The target is large ribosomal subunit protein bL33c, a small component of the chloroplast ribosome. The binding site runs across several of its strands and the adjoining loops, where basic, polar and hydrophobic side chains lie close together.

Target sequence: MAKTKGIRISITLECTSCKNNNNKRSTGISRYMTQKNRRNTPNRLELKKFCSHCNQSTIHKEIK

The starting design is a 90-residue minibinder with three helices: SMEMMMFMMELRRRYRRLERAFRRARGEDRREVRRDLRRAERYLRRMERGMRRAEREGESMRIMMMASDAQVEAQENLLDAEDLLADMEN

The predicted pose of the binder on its target:
Amino acid sequence: MAKTKGIRISITLECTSCKNNNNKRSTGISRYMTQKNRRNTPNRLELKKFCSHCNQSTIHKEIK
Amino acid sequence: SMEMMMFMMELRRRYRRLERAFRRARGEDRREVRRDLRRAERYLRRMERGMRRAEREGESMRIMMMASDAQVEAQENLLDAEDLLADMEN
């Protein structure tokens, strides 16, 4: 067998701007479910992604 | 948006680099790397189509959300391929 492959796990990415954004397009907090490879991203995933509530690209962080 | 176009161009450049490395790579994981790269390109093409549509029709929430979702999936599959390729080089 080749070197150990990472295990893909389900995670949820949550917009970090929704709680403090008074100019949101709509109420609520943006969340996106995806999978990540634990080996490649052993720490919580953080990335820029479009947020429909803020109507712009914001930082999203893994919450699970 | 300018940020989304920059993300898209960076992902396409990363894909091309990894595909070239894949052509040179040898080992048991080549099949899995090929699978990851094919998956990443499918999402990248989806993102690219979404951005072209946004240029024609405007940046609707639906189009931008779909492109943004594809961006995340392309990135994750490229990271998976890159990790396996690094292991095959060692």

All structures here are computed, and each outcome reflects a prediction about the interface, with no affinity measured. Every step mutates the reference, meaning the best design so far, and is compared with it.

Step 1. What happens when binder helix 3 takes M65→H and V72→Y together?

Result. The variant is a far poorer predicted binder. In the reference, M65 rests on target F50 and S52, and V72 on target Y32, L47 and K49. The mutant cannot be placed reliably on the target, so its contacts are unknown, and neither mutation can be blamed alone.

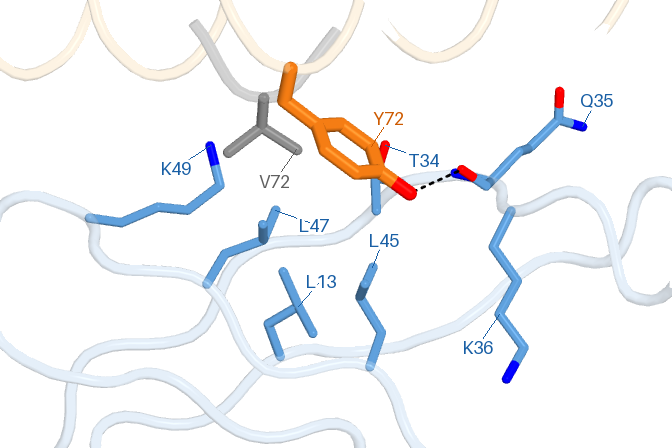
V72→Y near target L13, L45, L47 and K49, with the old side chain gray, the new one orange and target residues blue. Throughout, dashed lines are the polar contacts of just the one model drawn; the description keeps to bonds found in a majority of the models.

Step 2. How does the design respond to E3→Y and F7→R in helix 1?

Result. The pair is predicted to impair binding severely. Both original residues meet target K48, E3 through a salt bridge and F7 through packing. Removing an acid and adding a base beside that lysine may be unfavorable, but the variant yields no dependable complex in which to check this.

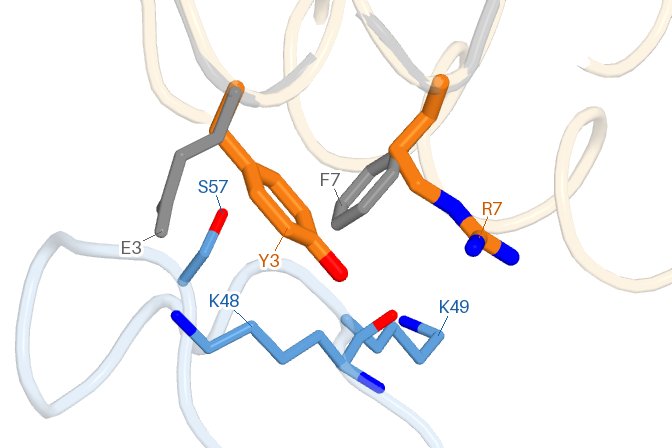
E3→Y and F7→R, overlaid on the reference pose, with target K48, K49 and S57.

Step 3. What does E76→L do in helix 3?

Result. It is predicted to improve binding, and the variant becomes the reference. The glutamate only grazes target Q35, K36 and L45, whereas leucine settles against target T34. Binder Q75 also gains packing on target L47, and binder E3 a hydrogen bond to the backbone of target S57. Leucine plausibly adds contact without the cost of partly burying a charge.

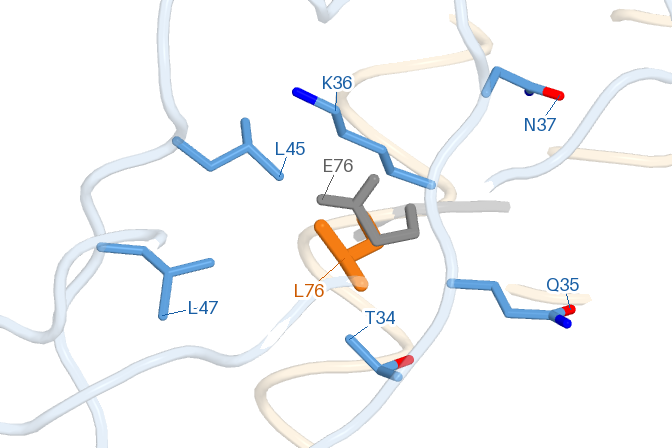
E76→L with target T34, Q35, K36 and L45.

Step 4. Does E41→Q in helix 2 make a difference?

Result. Predicted binding is essentially unchanged, and the mutation is not kept. Neither side chain holds a lasting contact with the target, which probably explains why removing this charge matters little.

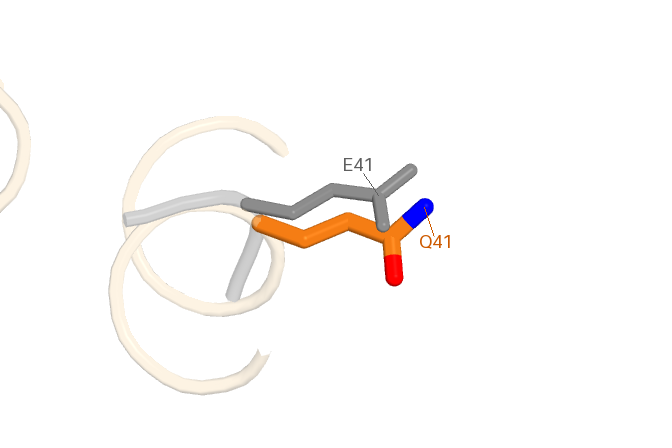
E41→Q, with no target residue near enough to draw.

Step 5. What follows from reversing a charge in binder helix 2 with R39→D?

Result. The variant is about as good a predicted binder as the reference, which stays. Binder R39 sits near the like charge of target R8, while the aspartate forms a salt bridge with target K3. The exchange looks favorable, but water can screen surface charges enough to leave little net effect.

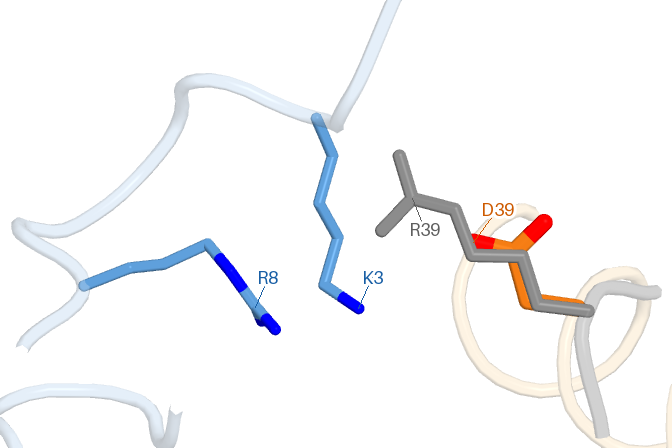
Binder R39→D with target K3 and R8.

Step 6. How does D83→L, toward the end of helix 3, fare?

Result. This is a better predicted binder, and L83 is carried forward. The aspartate makes only glancing contact with target R39 and N40. Leucine packs against target N40, and binder L79 gains contact with target T41. Although this loop is polar, it appears to offer a surface on which a nonpolar side chain can rest.

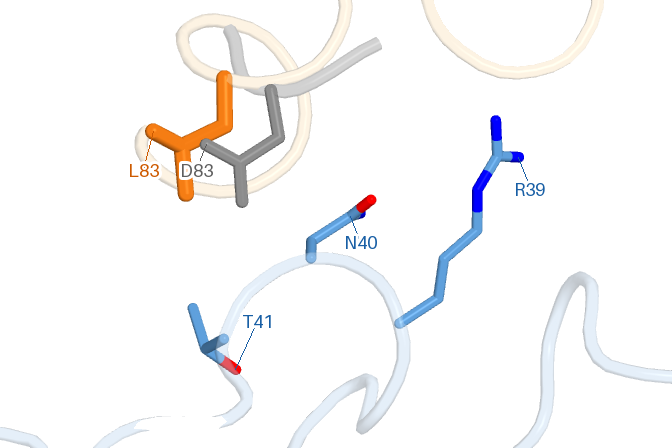
D83→L with target R39, N40 and T41.

Step 7. What comes of pairing E28→M in a binder loop with E73→I in helix 3?

Result. Together they are predicted to impair binding greatly. Position 28 has no stable target contact before or after. E73, however, hydrogen-bonds to target Y32 and T34 and packs on that tyrosine, while isoleucine scarcely reaches either. Among other shifts, binder Q75 loses its bond to the backbone of target K48. Losing the E73 hydrogen bonds is the likelier cause, though that mutation is not tested alone.

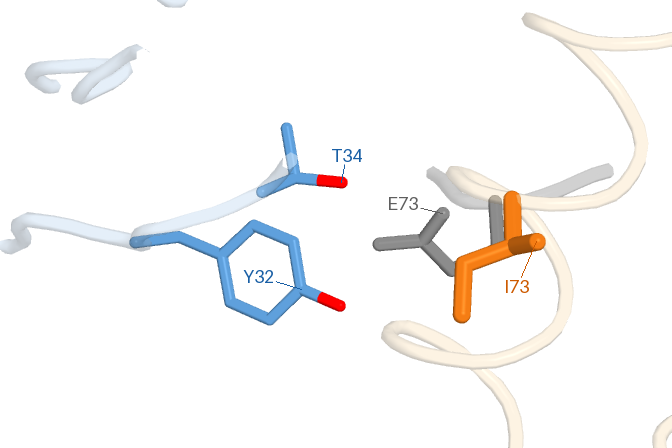
E73→I with target Y32 and T34.

Step 8. What is the effect of Q71→I in helix 3?

Result. It gives a poorer predicted binder. Glutamine hydrogen-bonds to the backbone of target K48 and lies against target K49; isoleucine merely brushes K48. An exposed strand backbone generally suits a polar partner, and contacts gained by binder E3 and M65 apparently do not make up for removing one.

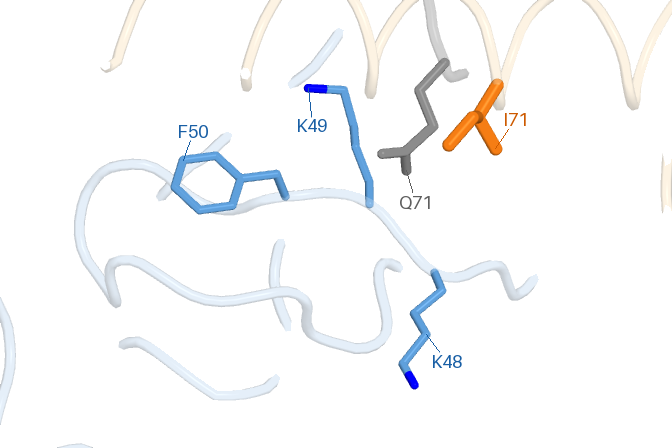
Q71→I with target K48, K49 and F50.

Step 9. What if F7→L in helix 1 accompanies V72→W in helix 3?

Result. The combination is predicted to improve binding, and both mutations enter the reference. Valine touches target Y32 and K49, while tryptophan also reaches target L13, L45 and L47. Position 7 trades target K48 for F50, and binder E59 and M61 gain contacts with target R25. Fuller coverage of the leucine patch is an attractive explanation, but the two mutations share the credit.

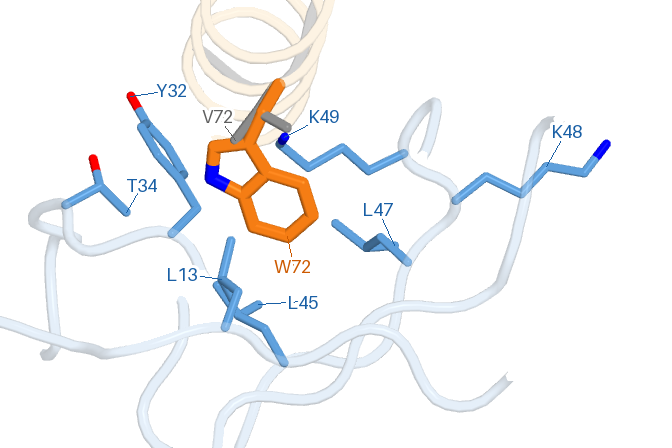
V72→W with target L13, Y32, L45, L47 and K49.

Step 10. How does L83→Y in helix 3 compare?

Result. Tyrosine makes a much poorer predicted binder. It keeps leucine's packing on target N40 and adds packing and a hydrogen bond with target R39, so local contacts do not explain the drop. Farther away, binder E3, L7 and E59 lose contacts with target Q56, F50 and R25, respectively. The larger ring may alter how the whole binder sits.

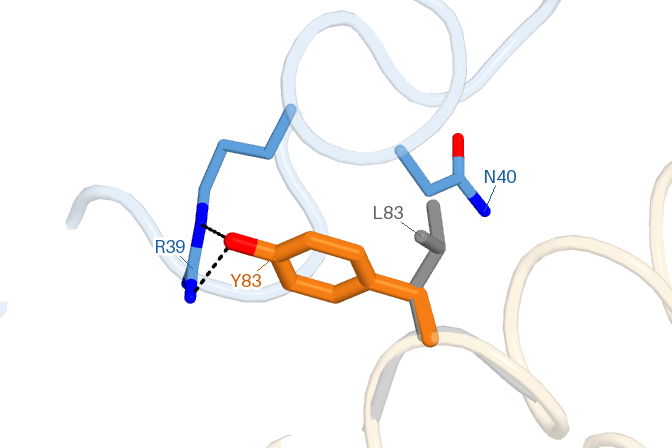
L83→Y with target R39 and N40, the reference binder overlaid on the variant's pose.

Step 11. What does M4→V do in helix 1?

Result. The mutation is predicted to impair binding. Both side chains pack against target F50, and binder D80 even gains a salt bridge with target R8, so the contacts give no clear reason. Short, branched valine may cover the ring less well, and it generally favors helices less than methionine does.

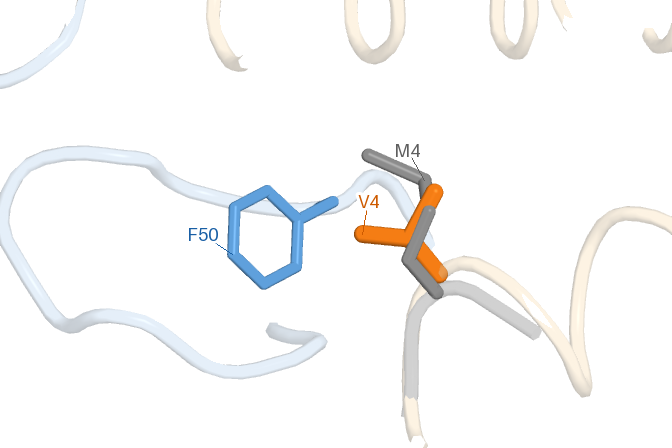
M4→V with target F50.

Step 12. What happens with an amide in helix 3, through L83→N?

Result. The variant is a far poorer predicted binder. Asparagine still packs on target N40 and adds a hydrogen bond to its backbone, so no lost contact accounts for this. With aspartate, tyrosine and asparagine all behind leucine, the position seems to prefer a medium-sized aliphatic side chain.

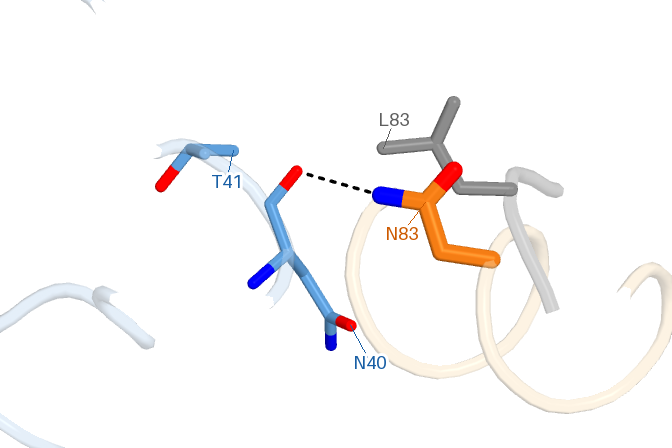
L83→N with target N40 and T41.

Step 13. How does the design take D69→I in helix 3?

Result. Isoleucine is predicted to impair binding sharply. The aspartate lies against target Y32 and forms a salt bridge with target K49, and the mutant has no trustworthy placement. This suggests that the charge pair helps position the helix.

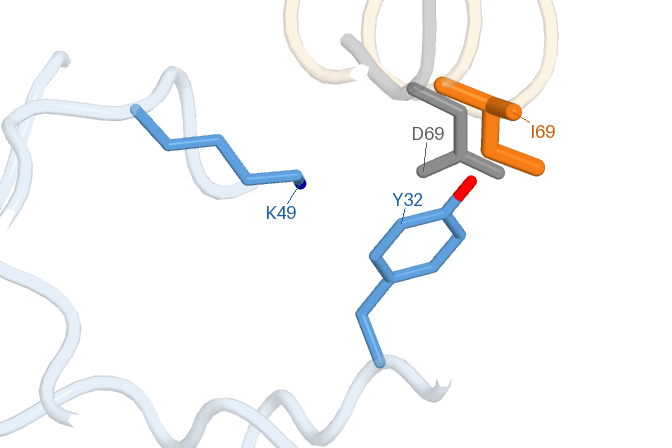
D69→I with target Y32 and K49.

Step 14. What do M61→K and S68→D do together in helix 3?

Result. They produce a much poorer predicted binder. M61 packs against target R25, S52 and H53, whereas lysine brings a like charge close to that arginine. Aspartate at 68 keeps serine's contacts with target F50 and turns a hydrogen bond with target K49 into a salt bridge. The binder shifts, and its E3 and M4 lose contacts. Repulsion at 61 could be responsible, but an effect of D68 cannot be excluded.

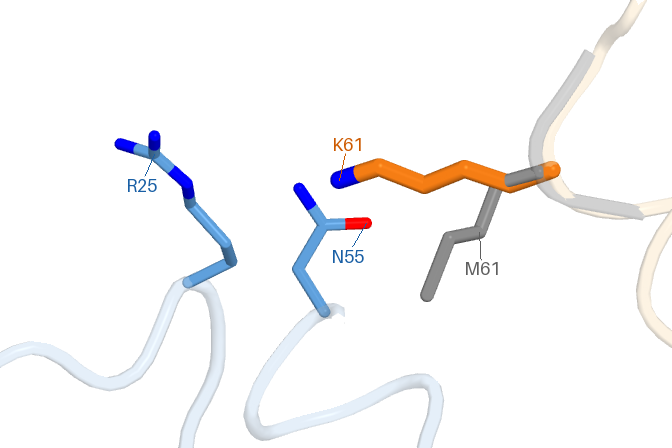
M61→K with target R25 and N55, the reference binder overlaid on the variant's pose.

Step 15. What follows from W72→L in helix 3?

Result. This mutation is predicted to impair binding. Leucine retains contact with target L13, Y32, L47 and K49 but no longer reaches L45, and binder L76 moves from target K36 to L47. Because position 72 changes alone, the comparison supports a contribution from tryptophan, probably through its broad ring surface.

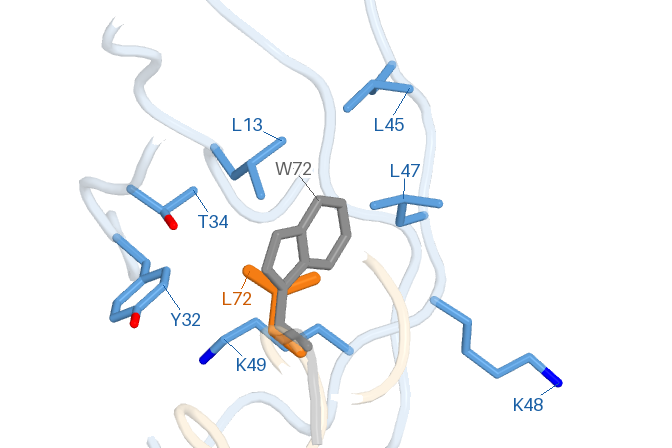
W72→L with target L13, Y32, L45, L47 and K49.

Step 16. How does L7→E in helix 1 fare?

Result. The design becomes a far poorer predicted binder. Glutamate gives up leucine's packing on target F50 for a salt bridge with target K48 and a hydrogen bond to target S57. Binder Q71 loses its bond to the K48 backbone, and binder E3 and M61 each lose a contact. The new polar links appear to be a poor trade for nonpolar packing and the arrangement it supports.

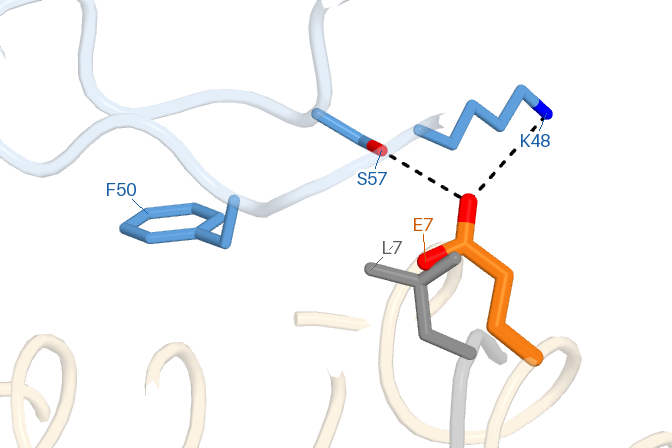
L7→E with target K48, F50 and S57.

Step 17. What if D69→I is combined with E73→H in helix 3?

Result. The pair is predicted to impair binding severely. It removes both the acid that pairs with target K49 and the one that hydrogen-bonds to target Y32 and T34, and no reliable complex emerges. Since D69→I alone has the same effect, this says little about histidine.

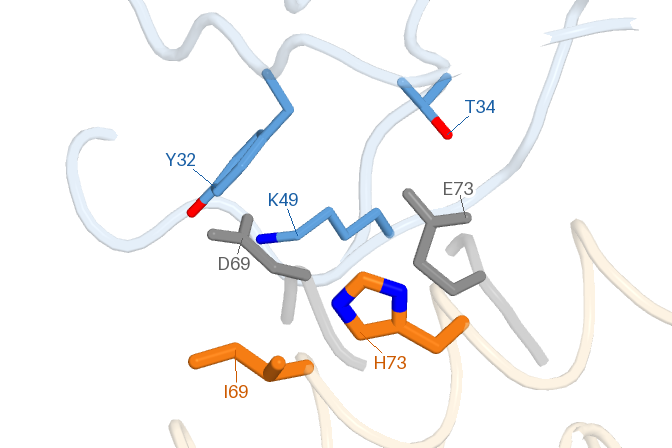
D69→I and E73→H with target Y32, T34 and K49.

Step 18. What is the effect of L84→Y near the end of helix 3?

Result. Predicted binding stays about level, and the reference keeps L84. Leucine just skims target K3 and N40, while tyrosine packs on N40 and hydrogen-bonds to target N37. Binder D80 loses its own hydrogen bond to target N40, so gain and loss may cancel.

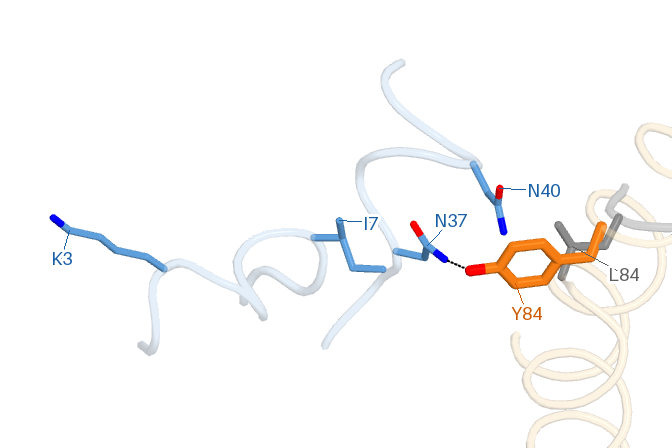
L84→Y with target K3, I7, N37 and N40.

Step 19. What does Q75→M do in helix 3?

Result. Methionine gives a much poorer predicted binder. It preserves packing on target L47 but loses glutamine's hydrogen bond to the backbone of target K48. Binder Q71 also loses its bonds to the backbone of target K48 and F50, and binder L7 leaves F50. The two glutamines may work together to hold the helix along this strand.

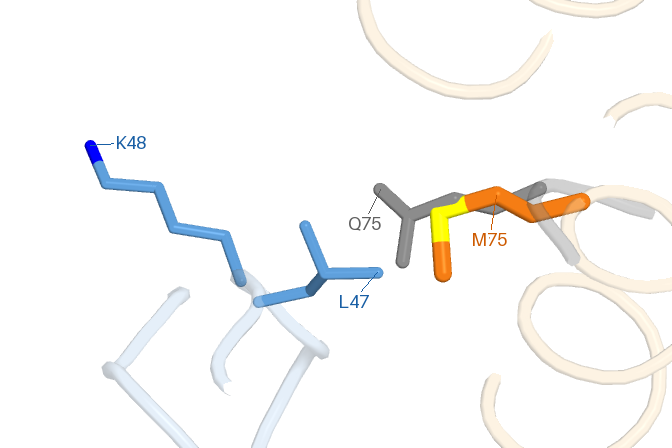
Q75→M with target L47 and K48.

The best design overall is the reference from step 9, a far better predicted binder than the start, with a confidently modelled interface. It carries F7→L, V72→W, E76→L and D83→L.

Its sequence is: SMEMMMLMMELRRRYRRLERAFRRARGEDRREVRRDLRRAERYLRRMERGMRRAEREGESMRIMMMASDAQWEAQLNLLDAELLLADMEN

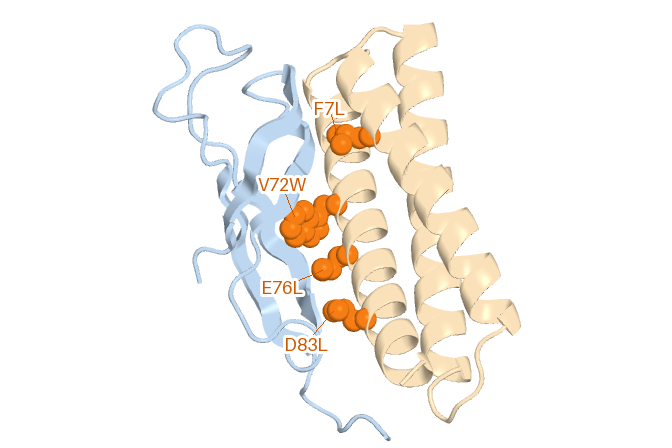
The whole final complex, with the target pale blue, the binder pale orange and the side chains that differ from the start as orange spheres.

Against this target, the predictions favor a helix that combines nonpolar packing with well-placed polar groups. On binder helix 3, they prefer tryptophan at 72 over target L13, Y32, L45 and L47, leucine at 76 near target T34 and K36, and leucine at 83 against target N40. Helix 1 supports this by covering target F50 with methionine at 4 and a nonpolar residue at 7.

The polar residues favored are binder Q71 and Q75, which bond to the target's strand backbone, and binder D69, which pairs with target K49. Evidence from paired mutations alone also supports keeping binder E73 beside target Y32 and T34, along with binder M61 and S68.

The predictions argue against making those polar anchors hydrophobic, against tyrosine or a small polar residue at 83, and against charge at 7. Adding positive charge near target R25 or K48 looks risky, while the charge changes tried on helix 2 matter little. An extra salt bridge or hydrogen bond is not enough to improve predicted binding, especially when it comes at the expense of existing packing or backbone bonds.